The target is a BRCT domain-containing protein from Xanthomonas, possibly just one domain of it: MELVYANAVPRKDRLIQVCFTGFSAADKEVLIALASESQLEVVTSVTKSLAFLCAGDNAGPAKISKARLQGVAVLTREQFEHLLSTGEVAA

The starting binder is a nanobody: QVQLQESGGGLVQAGSSLRLACAATGSVGFIARMGWYRQAPGKQRGMVAIIGLAGTGRYADSVKGRFTISRDNAKNTVYLQMNSLKPEDTATYYCHAASYERGGGSLESYDYWGQGTQVTVSS

Predicted starting complex, target first:
């Protein structure tokens, strides 16, 4: 039997996770604010639940490689901002 | 797979309001956009309103100022508040979701559609 009664009380809904890497501190603050306003969860690593990695010019190859091995898309800042406004990933 | 569950349609008099809701459930992936489309008999399905994660709605000209789209990203639910309804708004209203899922090292996009809910506006 599933734990219907414990799980029937609304548990915190799962939020879409994003990680930002390779940005200046100032740029990262702006991006984190945008993510928070869009009800996205910001995480600091490539987690198992990560929806995408948003990589700036200074992103290290190891984090990008880990994301790709796990099937996690890597987006530029422009692609991330476009996704928030339109719901589409620009080519 | 994503299932879209629509509610809130019905028969109303012109000038009335209705609120449509649509919840996405199942193996949902990452739902980046939700929206509403409508189709009247003999016409093509057309966009009514769409909304991305940032919460800004885009509307067909025929409904601007009367309809408001909103979404709850945590619940993967989209709403359409329809005010000042006209007989011309009579149609089957379909919920739409654009989802991204992991596939082969890239995001794969998928479109999902609800079964539709009838909105009928009498004069």
């Amino acid at each position: 039997m599933e734990l219907v009664y414990a799980n029937a009380v609304p548990r915190k809904d799962r939020l879409i996770q994003v990680c930002f890497t390779g940005f200046s501190a100032a740029d990262k603050e702006v991006l984190i604010a945008l993510a928070s306003e869009s009800q996205l969860e910001v995480v600091t690593s490539v987690t198992k639940s990560l929806a995408f990695l948003c990589a700036g010019d200074n992103a290290g190859p190891a984090k990008i490689s880990k994301a790709r091995l796990q099937g996690v898309a890597v987006l530029t800042r422009e692609q991330f901002e476009h996704l928030l406004s339109t719901g589409e990933v620009a080519a | 797979q994503v299932q879209l569950q629509e509610s809130g349609g019905g028969l109303v008099q012109a000038g009335s309001s209705l609120r449509l809701a649509c919840a996405a459930t199942g193996s949902v992936g990452f739902i980046a956009r939700m929206g509403w489309y409508r189709q009247a008999p003999g016409k093509q399905r057309g966009m009514v309103a769409i909304i991305g994660l940032a919460g800004t709605g885009r509307y067909a000209d025929s409904v601007k100022g009367r309809f408001t789209i909103s979404r709850d990203n945590a619940k993967n639910t989209v709403y359409l508040q329809m005010n000042s309804l006209k007989p011309e708004d009579t149609a089957t209203y379909y919920c739409h979701a654009a989802s991204y899922e992991r596939g082969g090292g890239s995001l794969e996009s998928y479109d999902y559609w609800g079964q539709g809910t009838q909105v009928t506006v009498s004069s």

The site combines target helices (including S38 and L83 to T86), strands (F52, A73) and loops (including I16 and G87 to V89). Initially, the nanobody's F30 and Y100 lie against hydrophobic side chains, R33 forms a salt bridge with target E88, and CDR2 hydrogen-bonds to the backbone of target L84.

All structures and binding changes here come from computation, not experiment. Both chains are numbered sequentially, without an antibody scheme. Mutations are always in the nanobody, and the parent is the best design so far.

## Candidate 1

What do F30L and I31K in CDR1 do alongside R102Y in CDR3?

Predicted affinity is far lower, and no reliable pose emerges. In the parent, F30 rests against target I16, F52 and L83, I31 grazes I16, and R102 hydrogen-bonds to the target backbone at K48 and L50. Their separate effects are unknown.

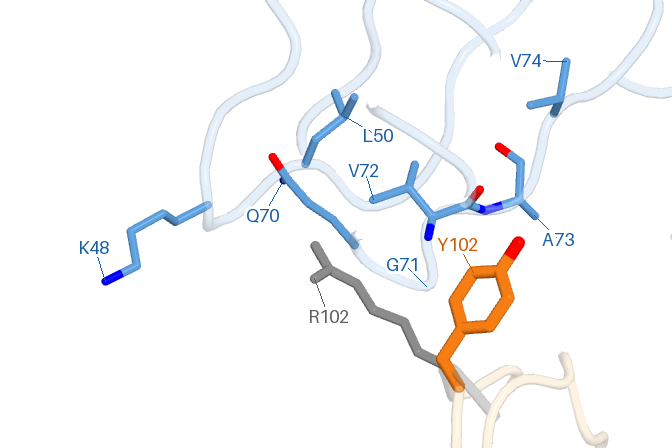
R102Y near target K48 and L50, with the variant overlaid on the parent's pose (old side chain gray, new orange, target blue). Dashes in these pictures mark polar contacts in a single prediction; the text counts only contacts that most of the models share.

## Candidate 2

How does CDR2 respond to G52S, L53S and A54L?

The candidate comes out ahead in the prediction and becomes the parent. Where glycine offered little, S52 hydrogen-bonds to the target backbone at L84 and S85. S53 still bonds to target L84 and adds a hydrogen bond to S38. L54 keeps alanine's backbone bond while extending its contacts to target L34, E37 and S85. Small polar groups beside a larger hydrophobe seem to suit these helices, though credit is shared.

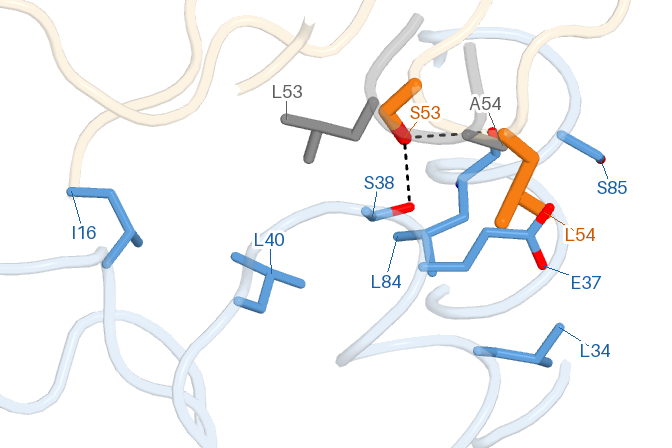
A54L and L53S beside target L34, E37, S38 and L84.

## Candidate 3

What follows from S27D, G29I and R33H in CDR1?

It falls far behind in the prediction, with its placement uncertain. Positions 27 and 29 had little or no target contact. Histidine, shorter than arginine and mostly neutral, probably cannot preserve the salt bridge to target E88.

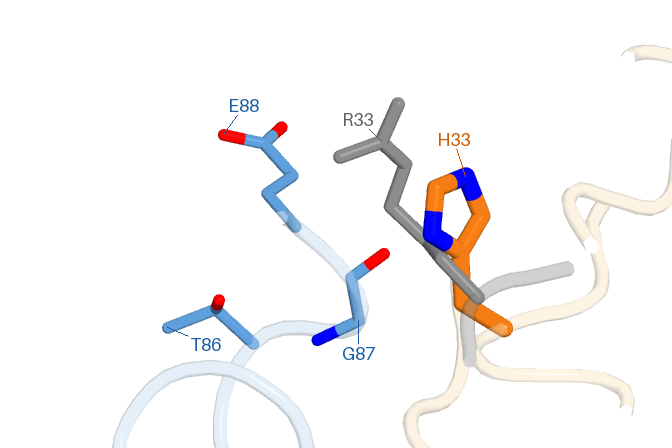
R33H near target T86, G87 and E88.

## Candidate 4

Does G105S in CDR3 matter?

Predicted affinity is essentially unchanged, so the parent stays. Glycine skims target G71 to V74, and serine only brushes A73, suggesting little is at stake.

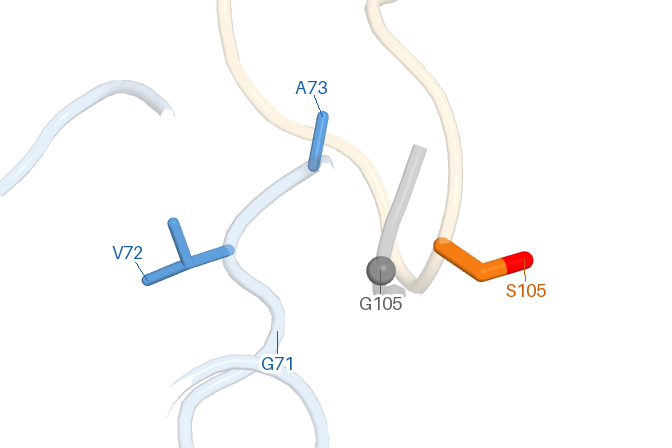
G105S beside target G71, V72 and A73.

## Candidate 5

What about G29K with R102Y?

Predicted affinity is much lower. K29, like glycine, merely grazes target I16. Y102 loses arginine's hydrogen bonds to the target's K48 and L50 backbone and its contacts with G71 and V72. Arginine's flexible reach and multiple donors may explain the gap, although G29K could contribute.

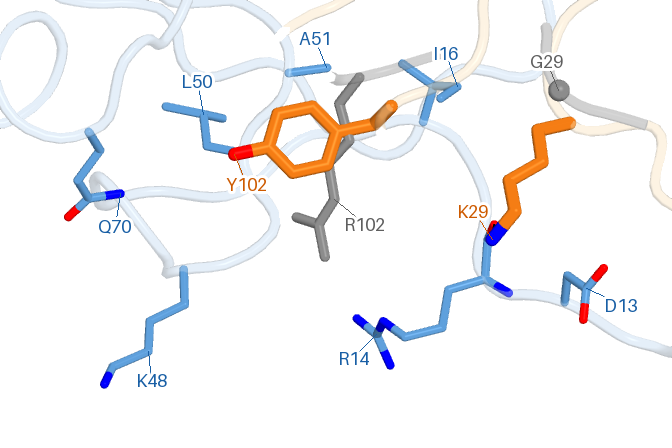
R102Y and G29K near target I16, K48 and L50, with the parent overlaid on the new pose.

## Candidate 6

How do A32G, R33N and S53Y fare together?

The prediction puts them far behind and settles on no dependable pose. A32 had touched target L83 and G87, R33 had paired with E88, and S53 had bonded to S38. Lost packing, lost charge or added bulk could each be responsible.

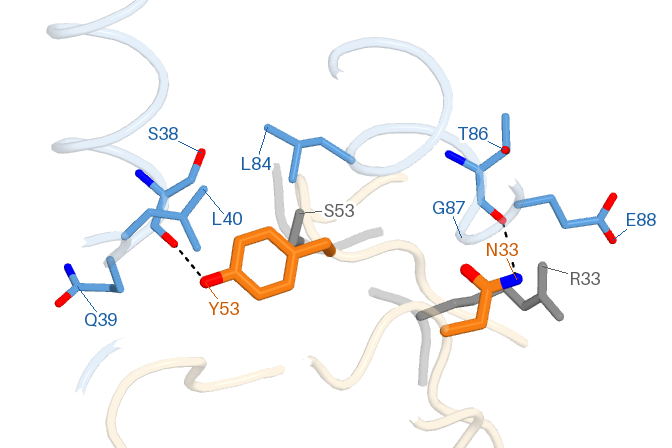
S53Y and R33N near target S38, L84 and E88.

## Candidate 7

What happens with S27V and F30Y?

Predicted affinity is lower. Position 27 stays clear of the target. Y30 retains target L40, L83 and L84 but trades I16 for F52, while the nanobody's Y100 loses a hydrogen bond to target G87. A hydroxyl may be unwelcome in this nonpolar patch.

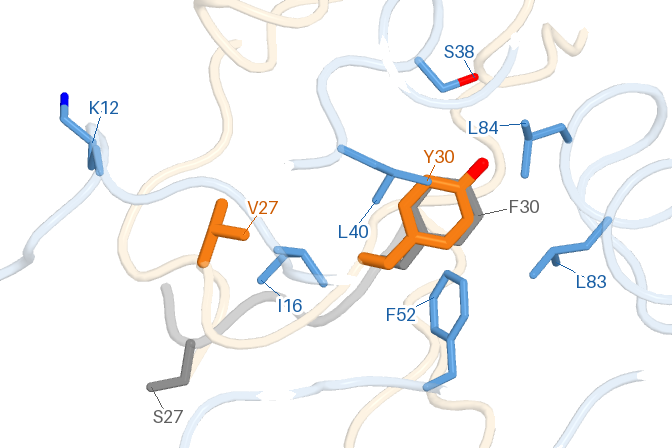
F30Y and S27V, with target I16, L40, F52 and L83.

## Candidate 8

Where do G26W, R102L and S106V lead?

This candidate lands far behind in the prediction, without a trustworthy pose. G26 and S106 contributed little or no contact. Leucine's side chain cannot donate R102's hydrogen bonds to the target backbone, a plausible but unisolated cause.

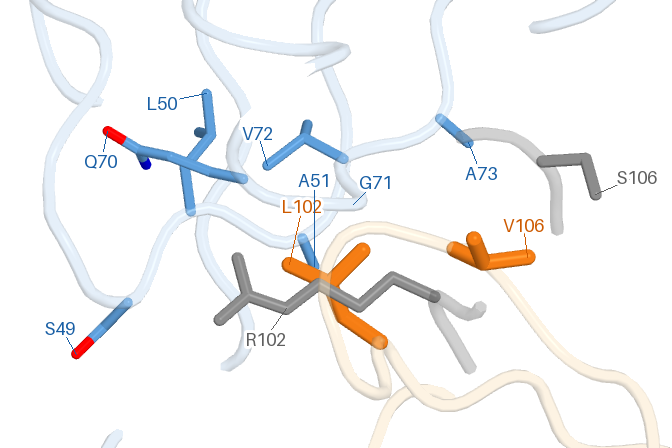
R102L and S106V near target L50, G71 and A73, with the variant overlaid on the parent's pose.

## Candidate 9

What does S109K do in CDR3?

Predicted affinity is higher, making this the new parent. Serine had no lasting target contact, whereas lysine reaches target E88 and forms a salt bridge. This second positive partner, alongside R33, likely explains the gain.

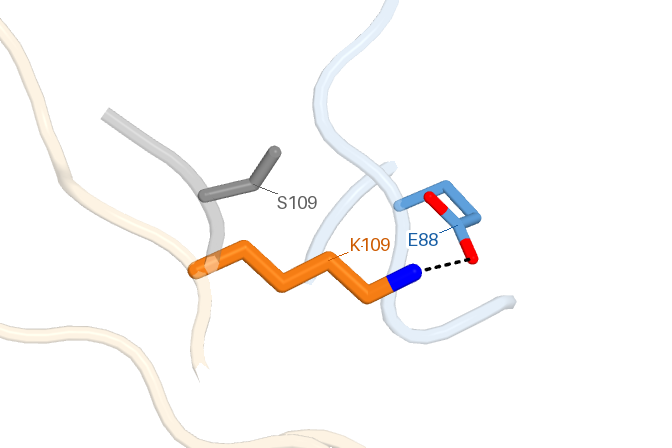
S109K beside target E88.

## Candidate 10

How does the combination G26T, G105A and K109L compare?

It comes out behind in the prediction. L109 gives up the salt bridge to target E88, and A105 loses the backbone hydrogen bond that glycine makes with target G71 in this parent. Either loss could matter. Position 26 remains out of contact.

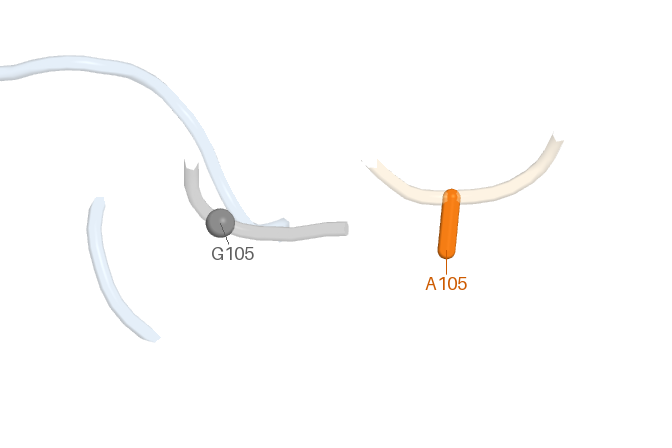
G105A, with the parent overlaid on the new pose and no target residue close enough to draw.

## Candidate 11

What is the effect of F30W, R33Y and Y100Q?

Much lower affinity is predicted, and the pose is unresolved. Three anchors change at once: F30 in the hydrophobic patch, R33 at target E88, and Y100 against target L83, G87 and V89. None can be singled out.

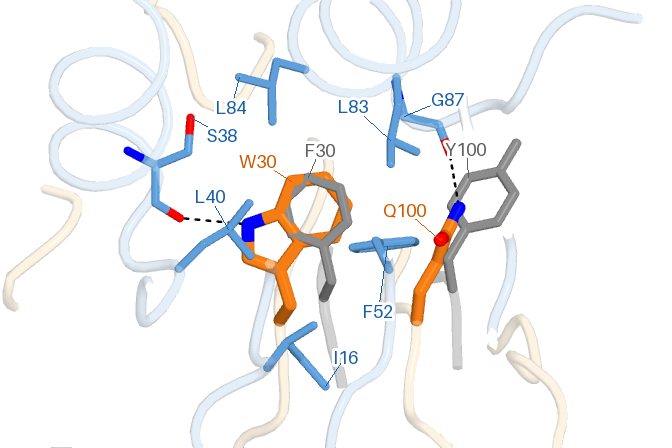
F30W and Y100Q near target I16, L40, L83 and G87.

## Candidate 12

What if CDR2 carries L54E?

Predicted affinity is lower, and the nanobody docks differently. Leucine lay against target L34, E37, L84 and S85; glutamate instead touches V74 and bonds to its backbone. A negative charge probably fits poorly between two leucines and the acidic E37.

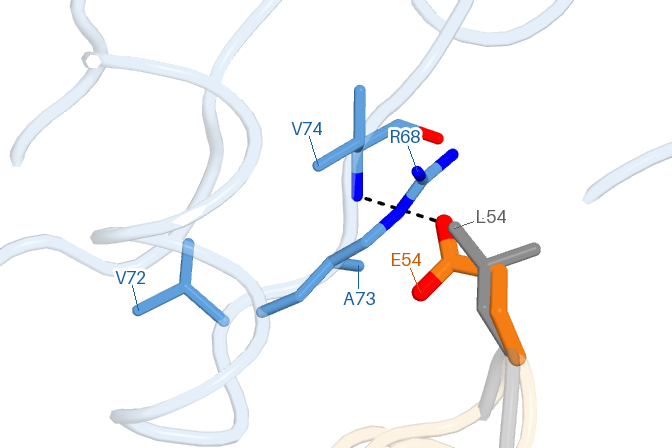
L54E near target V72, A73 and V74, with the parent overlaid on the new pose.

## Candidate 13

How do A98I and L107V affect CDR3?

The pair comes out ahead in the prediction and is carried forward. I98 lightly touches target G87 and E88, which alanine did not. V107 keeps leucine's contacts with target A51 and F52, adds A73, and forms a backbone hydrogen bond with G71. The shorter side chain may let the loop settle closer, though I98 could also help.

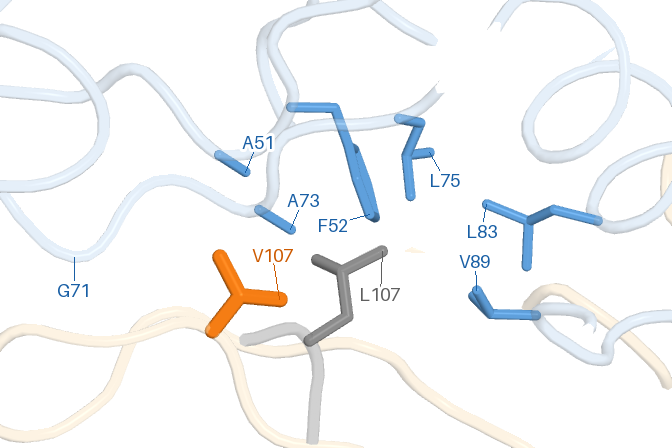
L107V beside target A51, F52, G71 and A73.

## Candidate 14

What comes of the reversions S52G and S53L?

Predicted affinity is far lower. G52 loses serine's hydrogen bonds to target L84 and S85. L53 still touches target S38 but cannot bond to it, and neighboring L54 loses target L34 and E37. The serines appear to help seat the whole loop.

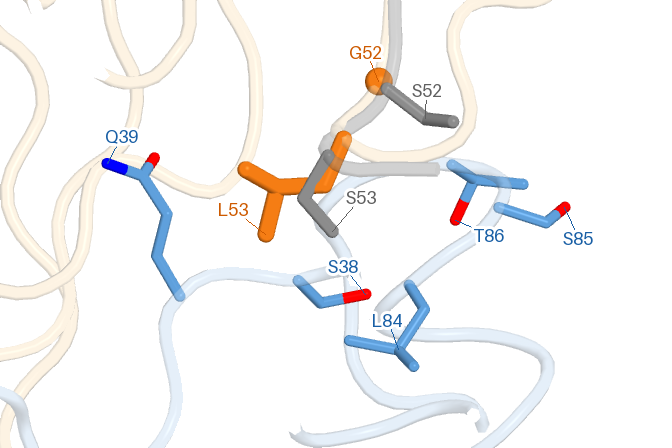
S53L and S52G near target S38, L84 and S85.

## Candidate 15

And S52Y on its own?

The prediction places it far behind. Tyrosine still contacts target S85 and T86, but serine's hydrogen bonds disappear, as does L54's backbone bond to target L84. The ring's hydroxyl presumably sits too far out to replace serine's.

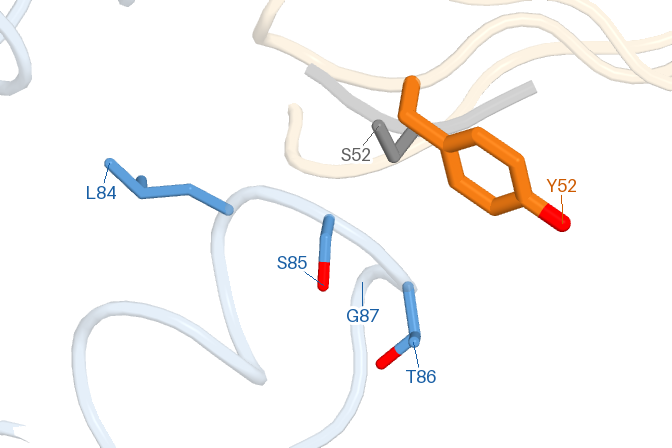
S52Y beside target L84, S85 and T86.

## Candidate 16

What results from V28I, S52G and V107L?

Predicted affinity is much lower. Position 28 makes no lasting contact either way. G52 again lacks serine's hydrogen bonds, while L107 loses target A73 and the bond to G71. Both reversions may contribute.

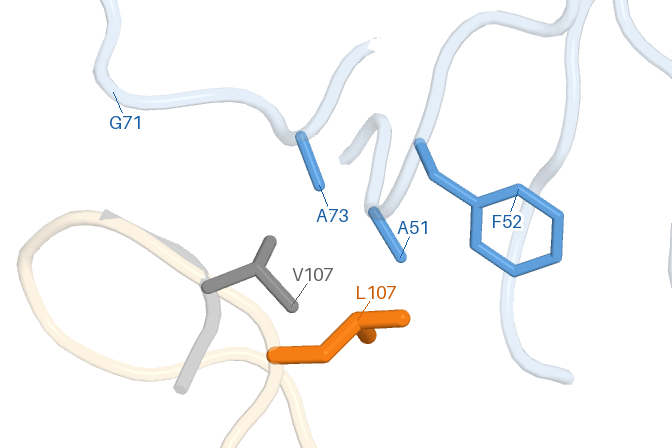
V107L beside target A51, F52, G71 and A73.

## What the target wants

The best design is candidate 13, carrying G52S, L53S, A54L, S109K, A98I and L107V. Its modelled interface is confident, and it comes out far ahead of the start in the prediction: QVQLQESGGGLVQAGSSLRLACAATGSVGFIARMGWYRQAPGKQRGMVAIISSLGTGRYADSVKGRFTISRDNAKNTVYLQMNSLKPEDTATYYCHAISYERGGGSVEKYDYWGQGTQVTVSS

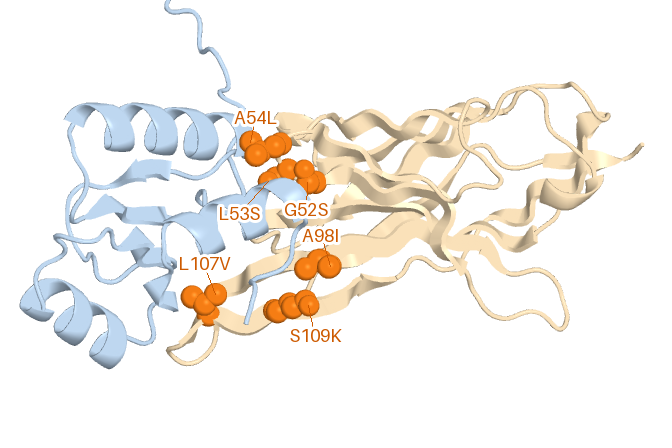
The final complex, with the target pale blue, the nanobody pale orange and side chains changed from the start as orange spheres.

The predictions favor phenylalanine at nanobody position 30, against target I16, L40, F52, L83 and L84, with Y100 covering target F52, L83 and V89. In CDR2 they favor serines at 52 and 53, bonding to the target's L84 and S85 backbone and to S38, followed by leucine at 54. Target E88 is best served by positive side chains at 33 and 109. R102 supplies donors to the target backbone, and compact V107, tested together with I98, fits against target A51, F52 and A73.

The clearest things to avoid, by prediction, are a bulky ring at 52 and an acid at 54. Glycine at 52 and replacements of F30, R33 or R102 also fare poorly, though always in combination with other mutations.